Engineer: A glycine, with no side chain at all, sits in a loop amid the arginine-rich helices and strand of this site. The target is an N-acetyltransferase from Alphaproteobacteria, and the design is an 82-residue minibinder.

Target sequence: MELTPKLLENDFVRLEPLTESHRDILRAASDDPEIWALMSERGDGPHFDGWFDRRLADQAAGSLIGHAVFDKATSDCVGHSSFLAIAPSQDRVEVGWTYYTAAARGTAINPAAKLLLFTRAIEAGAARIELKTGAKNFRSQRAMTKLGLAREGVLRSHVMTWTGERRDSVFFSMLPHEWPGVRARLEKRLAAFKSPSAS

Starting binder: EEEFDKIPVEGYLNFVIEMNRKKDPELVALFEEIRRRYRRGELSDADLERVRRSRSRFSPANQDLIDDLYDLVEAVLKARRQ

A model of the two together, with the target as the first chain:
């Protein structure tokens, strides 16, 4: 797998690989405690700079490629999504550290970004794409289920979260031969936002 | 025609079962039976009706998922005619 930082875009979103220049605009998009309530780390308020520094450190180490997500209709930064746990010799990558502002949730933003990230990973030679979320995060699990991602199971007591509690993690995956079906589901979701018949 | 039902049908059934496992044992039992019949190739119009009737037992956020599951089960039944 050859996965390098790359600007990704379609009609809905632009994903810019993280640099120091994204710090302030992403901090503004991250300053909502609801974003972080079910995540393993927090990045709201005074916690953002530490979170951002850790993502840049992981990126410098080659284990992560972060992306600031921009809404092309407004030019606003609306959140983040990344490649992480990058294992080039195993052709394996995780898509995660995904969050959006409240206004961007339930819109074209997430499916548009997923389409770009999954396309990029497959083209880079990924044999396995992983996604994980907390066992109590039913919103995230429902979204992954609706895309047709394969649910693989629960890793019990997988991580310590910022609340001091341990979290069970639910793993989903996608293999290259499954991509056409997942892609069709993402495209169907995006088509609903292009329809003028919705008032 | 494309195989459209393998992962999504079982994924939707598993999600419904797991989210209700401690909250609604009767609903879990209903969907475990549907999953068993699906895995054995034994889904029927009665299972489609069971999915439809269960809708009112879900929150609005999950009713959309039940509607998707209904469409998936219907597509499985139609695909059996080939």
């Amino acid at each position: 797998m050859e996965l390098t930082p790359k600007l990704l875009e379609n009609d809905f979103v632009r994903l810019e690989p993280l640099t120091e220049s994204h710090r302030d605009i992403l901090r503004a998009a991250s300053d909502d405690p609801e974003i972080w309530a079910l995540m393993s780390e927090r990045g709201d308020g005074p916690h953002f700079d530490g979170w951002f520094d850790r993502r840049l450190a992981d990126q410098a180490a080659g284990s992560l490629i972060g992306h600031a997500v921009f809404d092309k209709a407004t030019s606003d930064c609306v959140g983040h999504s990344s490649f992480l746990a990058i294992a080039p010799s195993q052709d394996r990558v995780e898509v995660g550290w995904t969050y959006y502002t409240a206004a961007a949730r339930g819109t074209a933003i997430n499916p548009a970004a997923k389409l770009l990230l999954f396309t990029r990973a497959i083209e880079a030679g990924a044999a396995r794409i992983e996604l994980k979320t907390g066992a109590k995060n039913f919103r995230s699990q429902r979204a992954m289920t609706k895309l047709g991602l394969a649910r693989e199971g629960v890793l019990r007591s997988h991580v310590m979260t910022w609340t001091g509690e341990r979290r069970d993690s639910v793993f989903f995956s996608m293999l290259p031969h499954e991509w056409p079906g997942v892609r069709a589901r993402l495209e169907k979701r995006l088509a609903a936002f292009k329809s003028p018949s919705a008032s | 025609e494309e195989e459209f039902d393998k992962i999504p049908v079982e994924g939707y059934l598993n999600f419904v079962i797991e989210m209700n496992r401690k909250k609604d044992p009767e609903l879990v039992a209903l969907f475990e039976e549907i999953r068993r019949r699906y895995r054995r190739g034994e889904l029927s119009d009665a299972d489609l009706e069971r999915v439809r009737r269960s809708r009112s037992r879900f929150s609005p956020a999950n009713q959309d998922l039940i509607d998707d599951l209904y469409d998936l089960v219907e597509a499985v039944l139609k695909a059996r005619r080939q």

How do they meet?

Analyst: Every structure and binding effect here is computed, not measured. On the binder's first helix, I7 rests against target A150 and E178, P8 against R185, Y12 against T145 and K146, and F15 against Q141, R142 and T145. On its fourth helix, N62 hydrogen-bonds to target R142, D64 forms a salt bridge with K146, and L65 touches both. Residues numbered above 100 always belong to the target. Each candidate is compared with the template, the best design so far.

Engineer: What does F to L at position 4 do?

Analyst: The candidate is predicted to bind more weakly. F4, on the first helix, only grazes target R185, and with leucine the binder cannot be placed reliably. So faint a contact leaves the reason unclear.

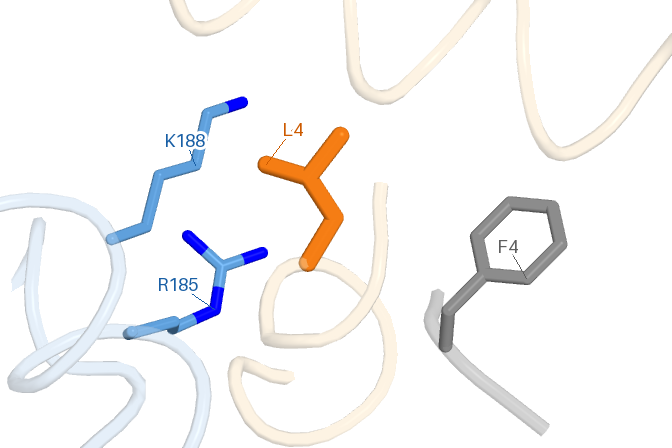
F to L at position 4, overlaid on the template's pose near target R185 and K188, with the old side chain gray, the new one orange and target residues blue. Dashes in these pictures mark polar contacts in a single prediction; the text counts only contacts that most of the models share.

Engineer: And F to V at position 58?

Analyst: Predicted affinity decreases. F58 lies in a binder loop with no lasting target contact, yet the valine version has no dependable docking. The ring may support the binder's own fold, but the contacts offer no explanation.

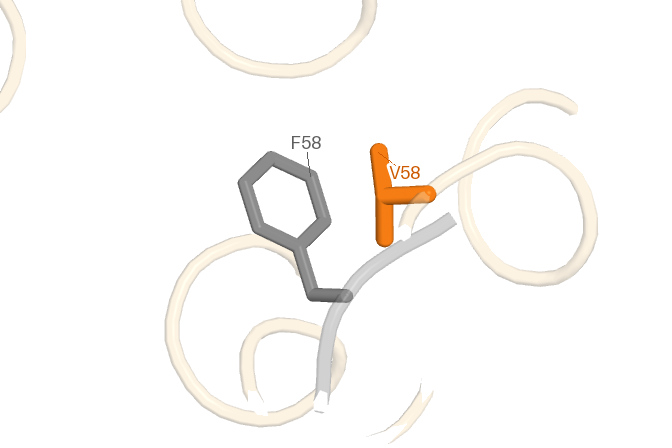
F to V at position 58, overlaid on the template's pose, with no target residue near enough to draw.

Engineer: Suppose we combine P to Q at position 8, F to I at position 15 and D to Y at position 68?

Analyst: The modelled interface deteriorates. In the template, P8 meets target R185, F15 covers Q141, R142 and T145, and D68 on the fourth helix brushes K146. The candidate's placement is uncertain, and no single swap can be blamed.

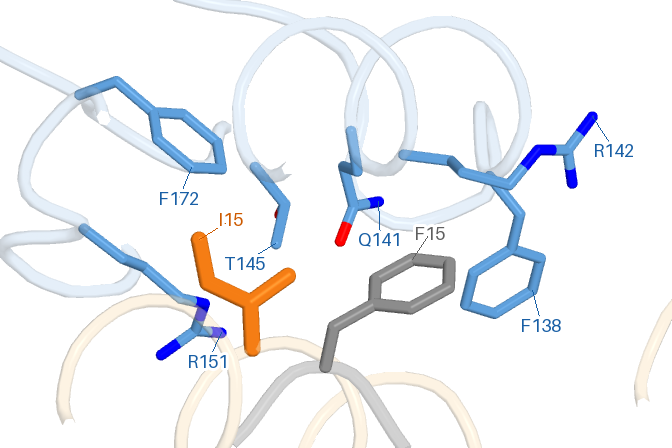
F to I at position 15, overlaid on the template's pose near target F138, Q141, R142 and T145.

Engineer: What about F to L at position 4, I to M at position 7 and L to Y at position 72?

Analyst: This combination is predicted to bind more weakly. I7 normally leans on target A150 and E178, while F4 and the fourth helix's L72 just reach R185. No trustworthy arrangement emerges, and since the position 4 swap is unfavorable alone here, we learn little about the other two.

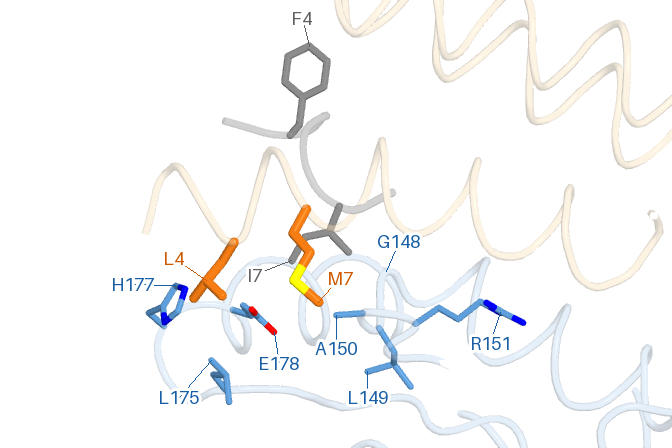
I to M at position 7 and F to L at position 4, overlaid on the template's pose near target G148, A150 and E178.

Engineer: How does D to E at position 64 fare?

Analyst: Predicted affinity falls. D64 pairs with target K146, whereas the glutamate version finds no convincing position on the target. The charge is the same, so the extra length and flexibility may be the trouble.

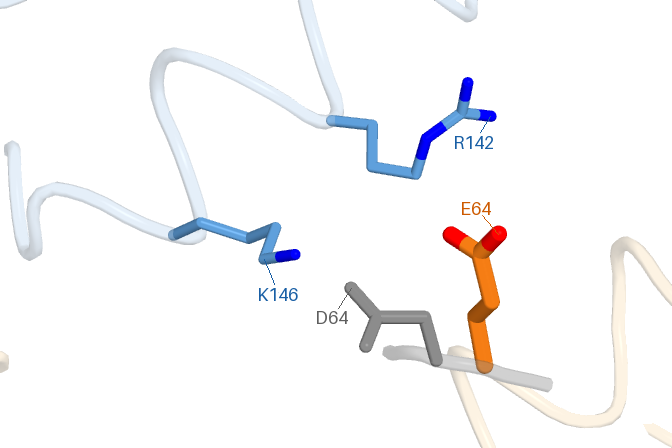
D to E at position 64, overlaid on the template's pose beside target R142 and K146.

Engineer: And P to T at position 8?

Analyst: The modelled interface improves greatly, and this candidate becomes the template. Threonine keeps proline's contact with target R185 and adds G148. Binder F4 also settles against G148, E178 and V182. Threonine restores the backbone NH that proline lacks, which plausibly lets the first helix seat better.

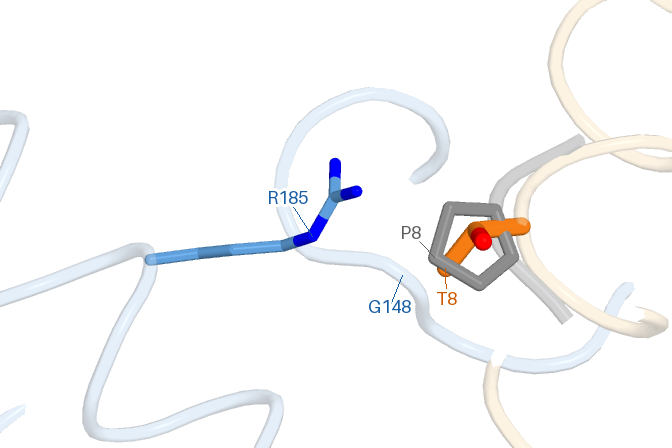
P to T at position 8, with target G148 and R185.

Engineer: On that template, what does F to L at position 4 do?

Analyst: It is predicted to bind much more weakly. F4 now spreads across target G148, E178, G181, V182 and R185, and with leucine the docking becomes unreliable. Glycines leave room for a broad side chain to approach the backbone, and this template seems to depend on the ring's coverage.

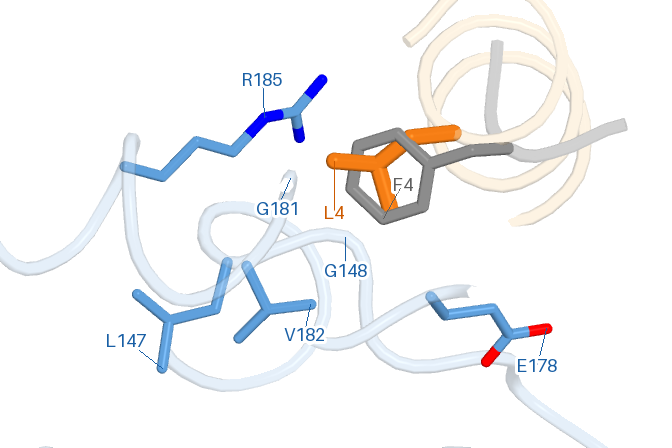
F to L at position 4, with target G148, E178, G181, V182 and R185.

Engineer: What happens with M to F at position 19?

Analyst: Predicted affinity decreases sharply. Either side chain touches target F138 from the first helix, but with phenylalanine the binder shifts. A rigid ring probably cannot adapt to this spot as flexible methionine does.

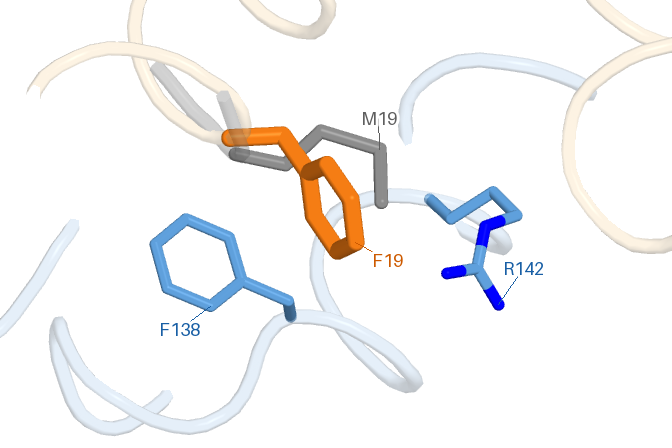
M to F at position 19, with target F138 and R142.

Engineer: And L to Q at position 72?

Analyst: The modelled interface deteriorates badly. L72 hardly reaches target R185, yet glutamine leaves the binder without a credible placement. The contacts don't account for that, though leucine might help hold the binder's helices together.

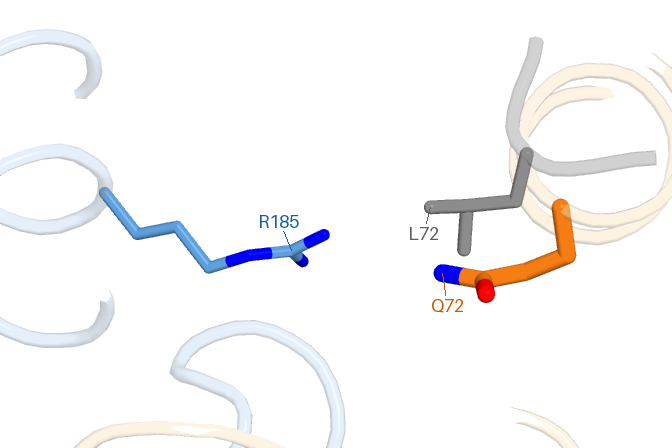
L to Q at position 72, overlaid on the template's pose near target R185.

Engineer: How about T to A at position 8?

Analyst: The candidate is predicted to bind far more weakly. T8 lies against target G148 and R185, while the alanine version cannot be docked with confidence. Alanine also has a backbone NH and favors helices, so removing proline is not the whole story. Threonine's branched, hydroxyl-bearing side chain appears to matter.

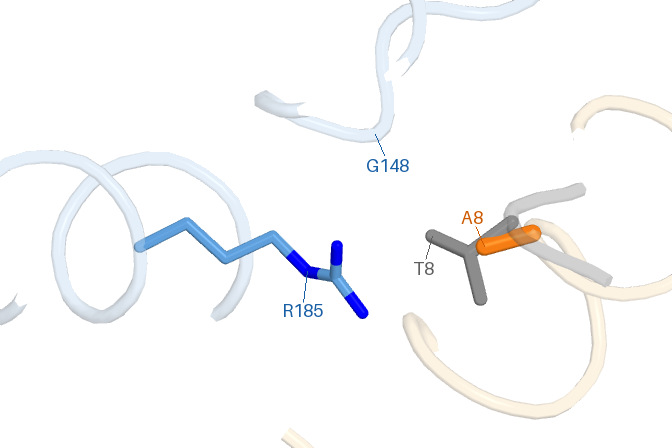
T to A at position 8, overlaid on the template's pose near target G148 and R185.

Engineer: What of Y to I at position 12?

Analyst: Predicted affinity drops steeply. Y12 rests on target T145 and K146 and hydrogen-bonds to R185, and with isoleucine no reliable complex appears. The shorter side chain has neither a broad ring nor a hydroxyl, and either loss could be responsible.

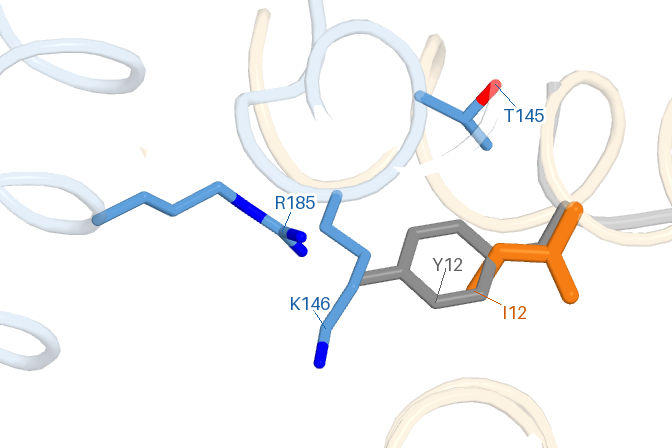
Y to I at position 12, overlaid on the template's pose near target T145, K146 and R185.

Engineer: And F to I at position 15, on its own?

Analyst: The modelled interface improves, giving a new template. F15 touches target F138, Q141, R142 and T145, and isoleucine keeps only Q141. Elsewhere, binder D5 gains a salt bridge and T8 a hydrogen bond with R185, and D64 comes against R142. The hydrogen bonds from Y12 to R185 and N62 to R142 disappear. Less bulk may let the binder resettle, a benefit not apparent when this swap accompanies others on the starting design.

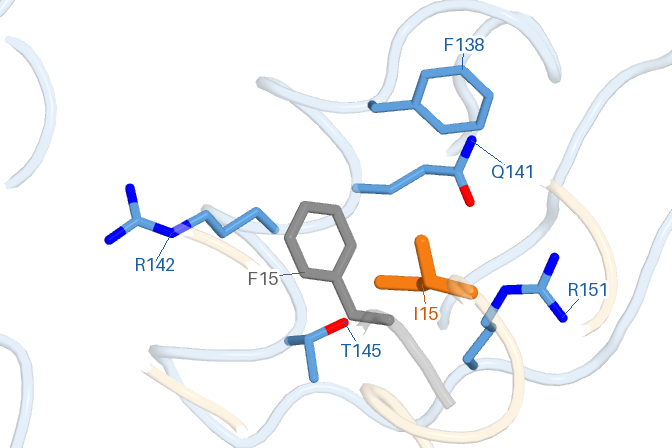
F to I at position 15, with target F138, Q141, R142, T145 and R151.

Engineer: What does E to D at position 18 do?

Analyst: Predicted affinity increases, and the swap is carried forward. E18, on the first helix, only skims target R151 and V154. Aspartate forms a salt bridge with R151, and binder I15 now touches that arginine too. The shorter side chain apparently holds its charge at a better distance.

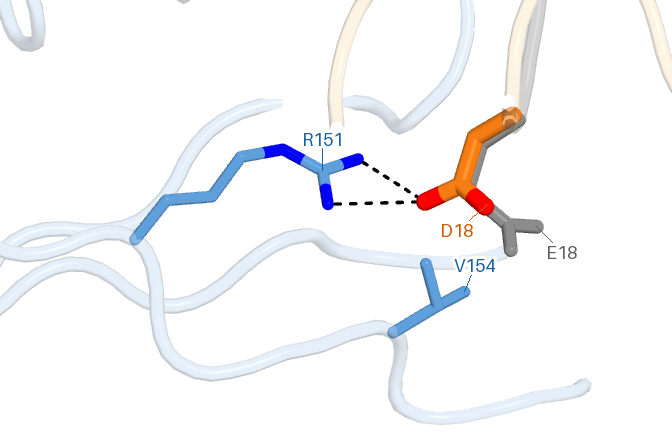
E to D at position 18, with target R151 and V154.

Engineer: And G to S at position 11?

Analyst: This one is predicted to bind much more weakly. G11, on the first helix, makes marginal contact with target T145 and R151. Serine presses against T145, but binder T8 loses that residue and Y12 loses K146. Even a small side chain seems to wedge the helix away.

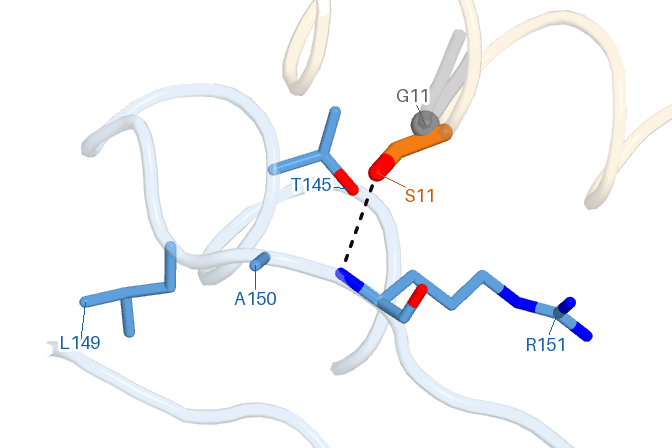
G to S at position 11, with target T145, L149, A150 and R151.

Engineer: What about F to L at position 4, N to D at position 14 and L to I at position 65?

Analyst: Together they are predicted to bind more tightly, and all three are kept. L4 retains target G148, G181, V182 and R185 but gives up E178. D14 touches R151 as asparagine does, now with a complementary charge. I65 keeps R142 and adds F138, and binder E3 gains a hydrogen bond to H177. No swap can be credited individually. Leucine at position 4, unfavorable alone on earlier templates, may simply be tolerated here.

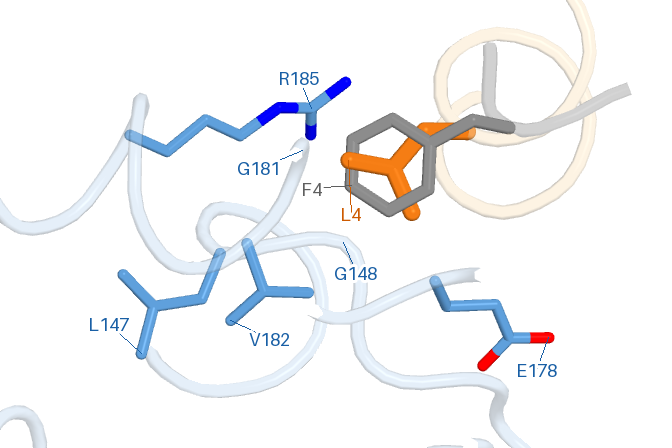
F to L at position 4, with target G148, E178, G181, V182 and R185.

Engineer: Which design comes out best?

Analyst: That last candidate, which has a confident modelled interface and is predicted to bind far more tightly than the start.

Final binder: EEELDKITVEGYLDIVIDMNRKKDPELVALFEEIRRRYRRGELSDADLERVRRSRSRFSPANQDIIDDLYDLVEAVLKARRQ

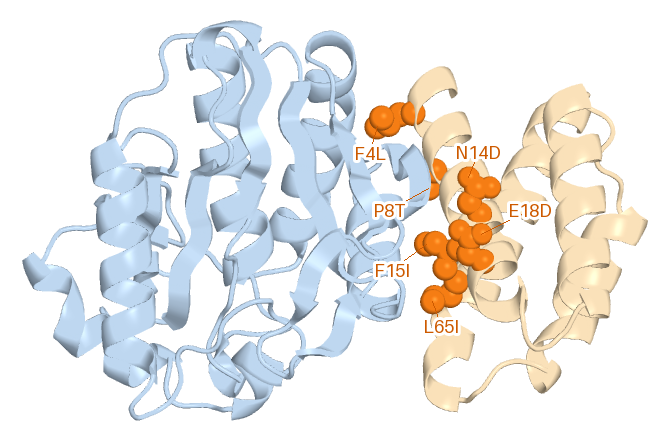
The final complex, with the target pale blue, the binder pale orange and side chains that differ from the start as orange spheres.

Engineer: So what does this target want from a binder?

Analyst: The predictions favor acidic partners for its arginines: binder D5 for R185, D18 for R151, and D64 and D68 for R142. Between them, the first helix lies close to the target, with threonine at position 8 bonding to R185, glycine at 11 leaving clearance, and tyrosine at 12 covering R142 and T145. Hydrophobic side chains complete the fit: position 4 over G148, G181 and V182, I7 against A150, a compact isoleucine at 15 beside Q141, and M19 and I65 against F138.

The predictions argue against proline or alanine at 8, serine at 11, isoleucine at 12 and phenylalanine at 19. Aspartate fares better than glutamate at both 18 and 64. They also favor leaving F58 and L72 alone despite their minimal target contact, and judging a smaller side chain at position 4 afresh on each template.